Reading the interface of a minibinder for a Stenotrophomonas DUF4189 protein

The target is a DUF4189 domain-containing protein from Stenotrophomonas, possibly just one domain of it, and the binder has 75 residues. Every structure and binding outcome here comes from computation, not measurement.

Target sequence: MIKELAVAPRFRGAAGGAGAQASGRWATTWGAIAKDEKPIPGTNLAIGVAESMGTKADAGRIALAQCEQRVGRDCQILLAYHNQCAALSGPDISQLKARGGVLNASRAGSLEKAKEDSMRQCEAEDGGQSCILLYASCSAPHYIED

Starting binder: MGTYDEDGKFRGSRPFKGYKIVAIYDPETNIINLLLYDKNDEPILEAAVEASYENLIEILNKGEALLLEKFKKYQ

Predicted structure:
Amino acid sequence: MIKELAVAPRFRGAAGGAGAQASGRWATTWGAIAKDEKPIPGTNLAIGVAESMGTKADAGRIALAQCEQRVGRDCQILLAYHNQCAALSGPDISQLKARGGVLNASRAGSLEKAKEDSMRQCEAEDGGQSCILLYASCSAPHYIED
Amino acid sequence: MGTYDEDGKFRGSRPFKGYKIVAIYDPETNIINLLLYDKNDEPILEAAVEASYENLIEILNKGEALLLEKFKKYQ
Repeated sequence: MIKELAVAPRFRGAAGGAGAQASGRWATTWGAIAKDEKPIPGTNLAIGVAESMGTKADAGRIALAQCEQRVGRDCQILLAYHNQCAALSGPDISQLKARGGVLNASRAGSLEKAKEDSMRQCEAEDGGQSCILLYASCSAPHYIED
Repeated sequence: MGTYDEDGKFRGSRPFKGYKIVAIYDPETNIINLLLYDKNDEPILEAAVEASYENLIEILNKGEALLLEKFKKYQ
């Protein structure tokens, strides 16, 4: 049972509708981030992403497929998330050869928090100066009609 | 009909019997505000409920039910 917060009524108006039952429901959506675990030295690090999918499995499948389309040799799911935001940080492409392809992903309740957490984690691991944000997005609830 | 905005808030909207239901979840306060707008985009009813990430869907659906119950009494 939910507890409604006390809010003084601030609006007035006429309502002329019949029927007050919901016509559907809000539903969970999923996202995922995949990366290549065996990148070819000196080339781009392949990643794949999915967001706003109806199931975890679909999010994972799409993220893996995208990573493979980008020529990932051994694509694996790095992170799956639902009804929240995720971000991915790592070395600038120009620094990839010198630092390797260590990536840092975070989940959070807001896009900004996810970005901040991901960058902070990257800076702590990689010395900070060459970290960039590679991806950030949210998988928001969707309304599904009955 | 749900998105996250630049502030990181979830914003959902949908039509309902000539009205519009809007739900806004603010992750910094953990409050969902639900509003009912009439056909002239005038807000006529509201509710506010606590939520979190982990129960966002549950609270969205229960909060909408609360708003619709108010609508039944409003008319």

At the start, the binder's helix lays I57, L60, N61 and E64 against the target's W26. From the first two strands, binder F10 also meets target W26, Y4 lies on target C85, C138, A140 and P141, and R14 reaches target Y143. The binder's fifth strand runs alongside target L5. Each candidate is made from, and compared with, the best design so far, called the reference.

How would binding shift if the binder took on P43L, V49T and L56M? Result: it would probably not shift. In a changed pose, binder position 43 leaves target F11, T49 trades target I2 for L5, and M56 settles onto target P141. Binder K70 loses its salt bridge to target E4, while new contacts form elsewhere, so gains and losses may cancel. The reference stays.

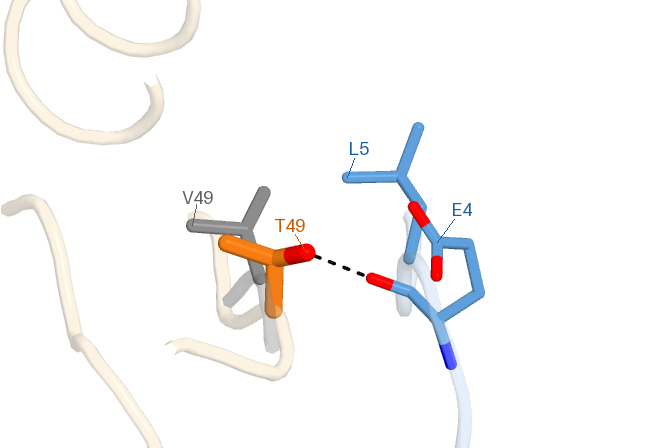
V49T near target E4 and L5, with the old binder laid onto the new pose; close-ups show old side chains in gray, new ones in orange and target residues in blue. In every panel, a dashed line is a polar contact in that particular model; the discussion ignores those that don't recur across predictions.

Does E54D make this a better binder? Result: no, it is predicted to be no different. Neither acid holds a lasting target contact from this binder loop, so shortening the side chain plausibly matters little. The edit is set aside.

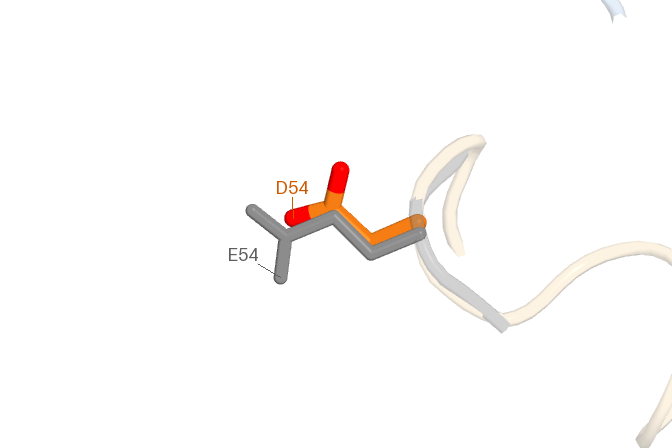
E54D, with the old binder laid onto the new pose and no target residue near enough to draw.

Does the binder bind better with L60W? Result: no, it is predicted to bind worse. Binder L60 fits against target W26 and P141, whereas the tryptophan variant has no reliable pose. Its double ring may be too bulky for that space, and leucine stays.

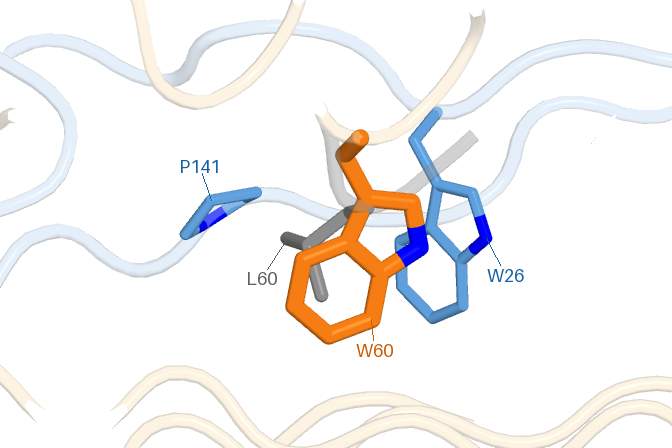
L60W with target W26 and P141.

Is the variant with Y4R and P43V predicted to bind less well than the reference? Result: no, comparable binding is expected. Binder Y4 lay on the target's C85 patch and hydrogen-bonded to its N83 backbone. The arginine instead touches target L111, near the like charge of K115, and V43 exchanges target F11 for R10. As the pose moves, binder F10 leaves target W26 for N83, Q84 and C85, perhaps covering for the tyrosine. Neither edit is kept.

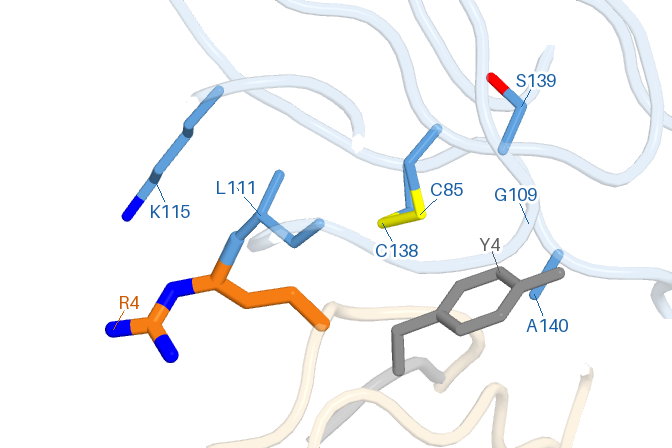
Y4R with target residues including C85, L111, K115 and C138.

What happens when the binder carries L56I, I57K and L66D? Result: binding probably deteriorates. No dependable pose emerges. Binder L56 only grazed target P141 and L66 rested on target E4, while I57 nestled among target W26, A27, T28, N83 and P141. Burying lysine there could be costly, as could placing aspartate beside E4, but the edits cannot be separated. All are dropped.

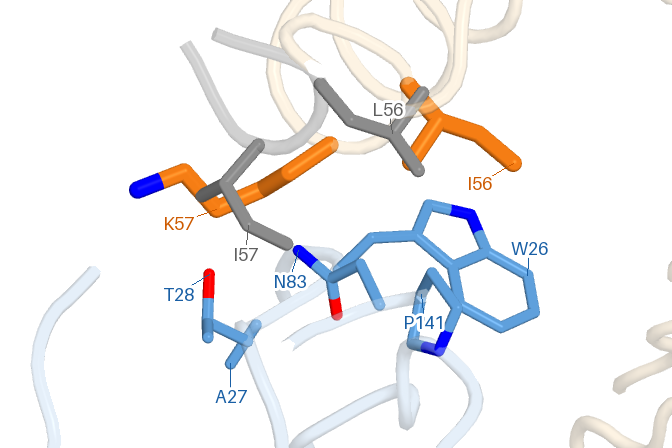
I57K and L56I with target W26, A27, T28, N83 and P141.

Do A47R, A48P and E64H do anything to binding at all? Result: not really, the prediction is neutral. Binder P48 still touches target L5, but proline has no amide hydrogen and the backbone hydrogen bond disappears. H64 gives up the bond to target W26, and R47 finds no regular partner. The pose shifts, and those bonds appear dispensable in this combination. The reference stands.

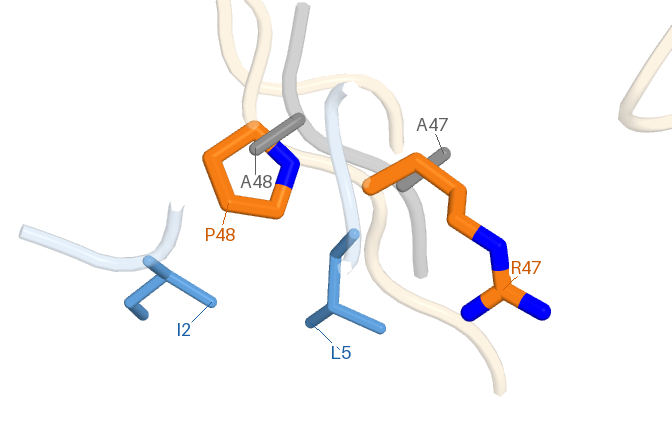
A48P and A47R near target I2 and L5, with the old binder laid onto the new pose.

How would binding shift with G2S and Y53Q? Result: it would probably strengthen greatly. Binder G2 only brushed the target, whereas serine hydrogen-bonds to the backbone of target P141. Binder Y53 touched and bonded to target G109; glutamine bonds to the backbone of target N83 instead. Both polar side chains plausibly anchor the edges of the nonpolar core, though neither can take sole credit. This candidate becomes the reference.

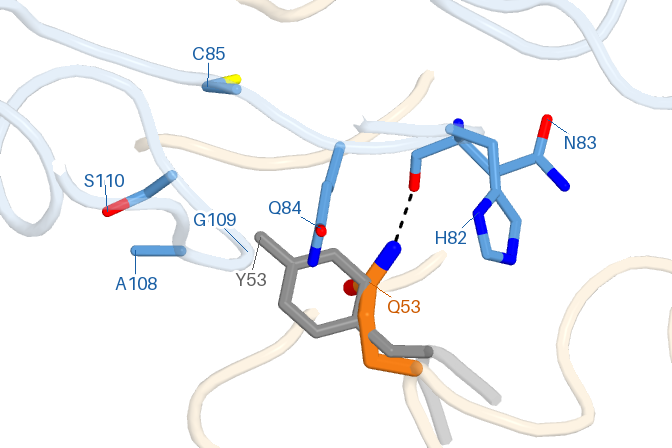
Y53Q with target residues including N83, Q84 and G109.

Do Y4A, I44V and K70E make a better binder? Result: no, a much worse one is predicted. Of the tyrosine's broad footprint, binder A4 retains only target C138. E70 cannot keep the salt bridge to target E4, and position 44 has no firm contact either way. The pose changes, with binder F10 again leaving target W26. Earlier candidates lost that salt bridge without apparent cost, which casts suspicion on the small alanine without proving it responsible. The edits are discarded.

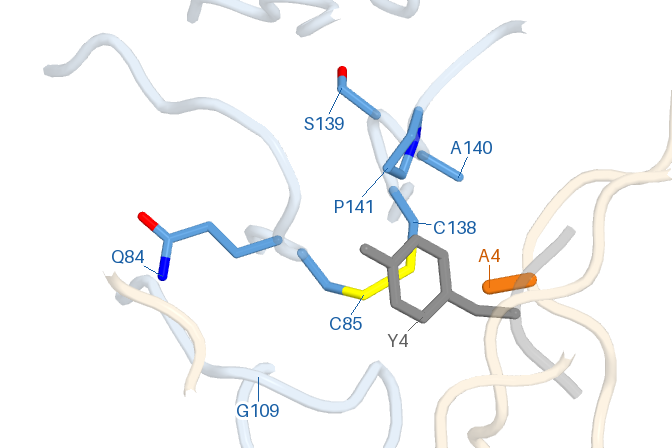
Y4A with target residues including C85, C138, A140 and P141.

Does the binder bind better with F10I and E64R? Result: no, far worse in the prediction. Binder F10 covered target W26, A140 and P141, and E64 hydrogen-bonded to W26; the variant cannot be placed with confidence. Branched isoleucine may be a poor substitute for a flat ring, although the charge reversal at 64 could also contribute. The reference is unchanged.

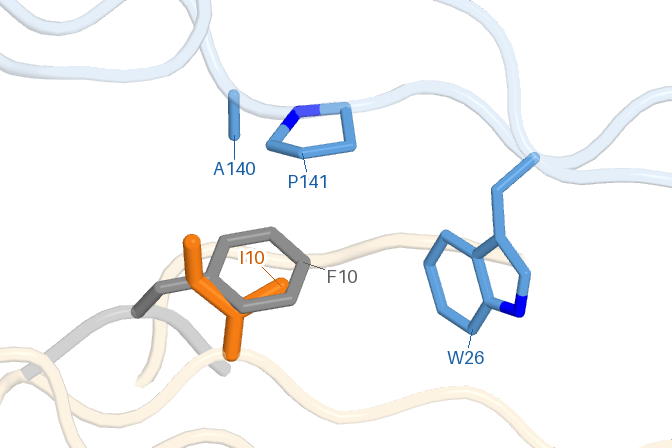
F10I with target W26, A140 and P141.

Would the Y74L variant be expected to bind less well? Result: no, similar binding is predicted. In the current reference, binder Y74 has no persistent contact, and leucine merely skims target A14 and G16. This end of the helix seems peripheral, and the edit is not adopted.

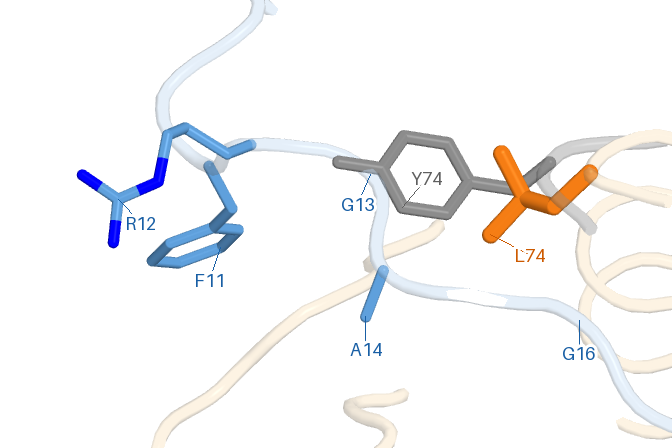
Y74L with target residues including A14 and G16.

What happens with I57A and I59E? Result: binding probably stays level. Binder A57 still touches target W26, A27 and T28 but no longer reaches N83 or P141, and E59 loses a faint contact with target I2. In the adjusted pose, binder Y4 packs against target N83 and L56 against P141, which may compensate. Position 57 can apparently shrink, but neither edit goes forward.

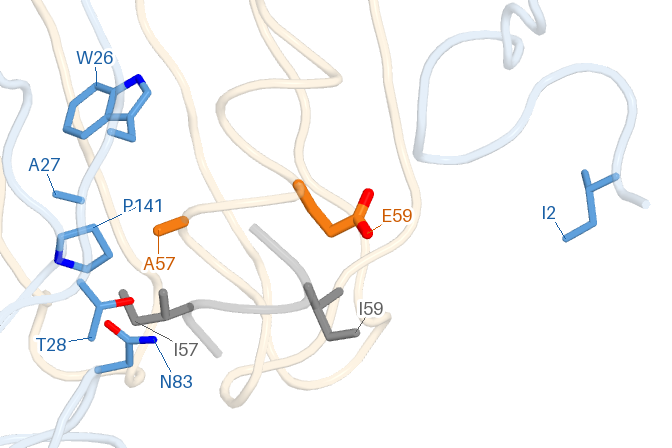
I57A and I59E with target residues including I2, W26, T28 and P141.

Do F10I, A48K and L56Y do anything to binding? Result: yes, they are predicted to weaken it sharply. There is no trustworthy pose to inspect. Besides removing the F10 ring from target W26, the edits enlarge binder A48, which paired with target L5, and L56, which lay lightly on target N83 and P141. A second large loss involving F10I suggests the ring matters, though that edit is never tested alone. The reference holds.

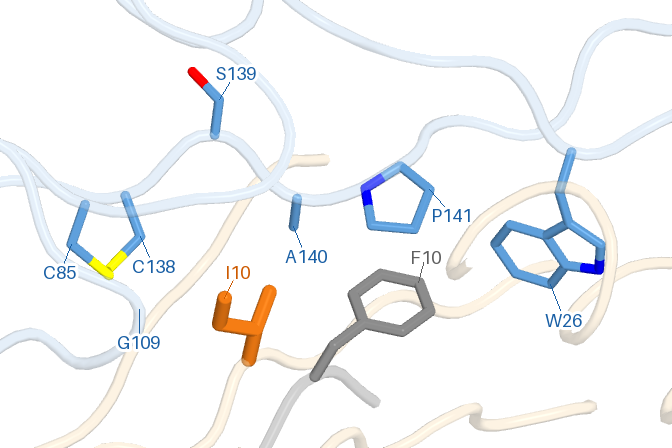
F10I with target residues including W26, A140 and P141.

How would binding shift with R14V? Result: it would probably strengthen. Binder R14 hydrogen-bonded to target S23 and Y143. Valine gives up those bonds, keeps the packing on Y143 and adds target W26. Elsewhere, binder S2 now touches W26 and E64 touches Y143. A compact nonpolar side chain, well suited to a strand, seems to fit these aromatic rings better than a long charged one. This candidate is the new reference.

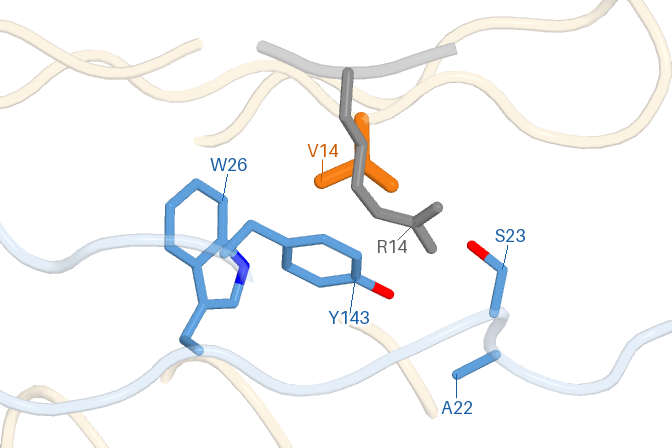
R14V with target A22, S23, W26 and Y143.

Do Y4I, I44V and E54D make a better binder? Result: yes, according to the prediction. Binder I4 gives up the tyrosine's hydrogen bonds to the target backbone but packs against target Q84, C85, C138 and A140. V44 and D54 make no lasting contact. The pose shifts: binder A48 loses its backbone bond to target L5, while binder E6 gains packing on target L111, a backbone bond with E112 and a salt bridge with K115. Isoleucine is a plausible driver, since E54D was neutral earlier, but it is not isolated. All three edits enter the reference.

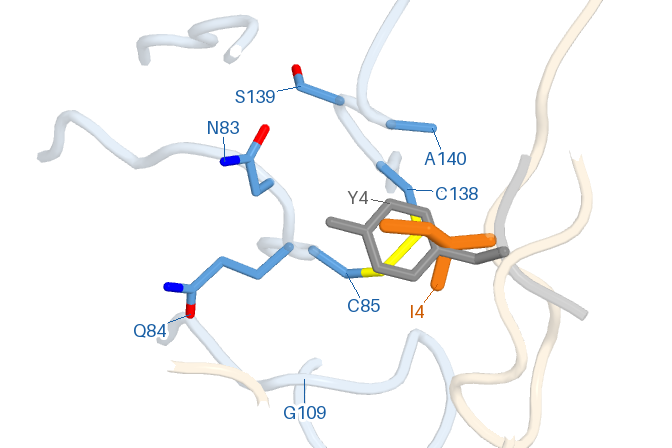
Y4I with target residues including Q84, C85, C138 and A140.

Does the binder bind better with E42K? Result: no, the prediction is about the same. This binder loop position holds no target contact with either charge, so the reversal probably goes unfelt. Glutamate stays.

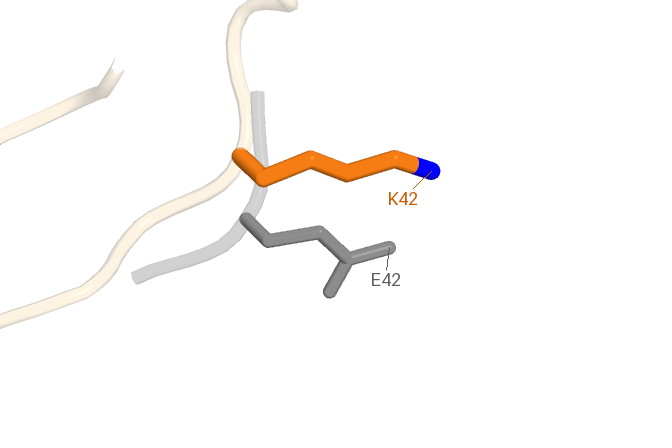
E42K, with no target residue near enough to draw.

Would the P15S variant be expected to bind less well? Result: yes, weaker binding is predicted. Binder P15 scarcely touches target S23, and serine has no settled contact, so direct contacts explain little. Proline may instead hold the local backbone in shape: without it the pose moves, and binder I57 and L60 lose target N83 and P141, respectively. Proline stays.

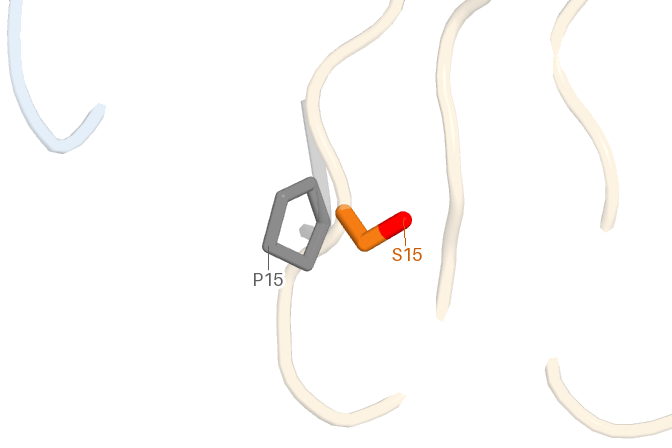
P15S, with the old binder laid onto the new pose and no target residue near enough to draw.

The best design overall carries G2S, Y4I, R14V, I44V, Y53Q and E54D. It is predicted to bind far better than the start, with a confidently modelled interface.

Final binder: MSTIDEDGKFRGSVPFKGYKIVAIYDPETNIINLLLYDKNDEPVLEAAVEASQDNLIEILNKGEALLLEKFKKYQ

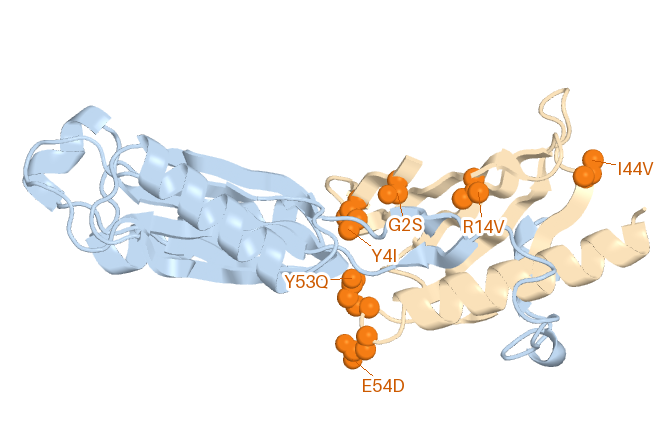
The final complex, with the target pale blue, the binder pale orange and side chains that differ from the start as orange spheres.

What does this target want? The predictions favor nonpolar cover over its W26, A140, P141 and Y143, supplied by the binder's aromatic F10, medium-sized L60 and compact V14, with I57 alongside, though alanine can be tolerated there. They favor a substantial side chain such as isoleucine at binder position 4, on target C85 and C138. Around this core, the favored design has binder S2, Q53 and N61 hydrogen-bonding to the target backbone, and acidic E6 facing target K115.

The predictions argue against tryptophan at binder position 60 and serine in place of P15. Less certainly, since these came with other edits, they discourage isoleucine at 10, alanine at 4 and lysine at 57. The changes tried alone at binder positions 42, 54 and 74 offer no predicted gain.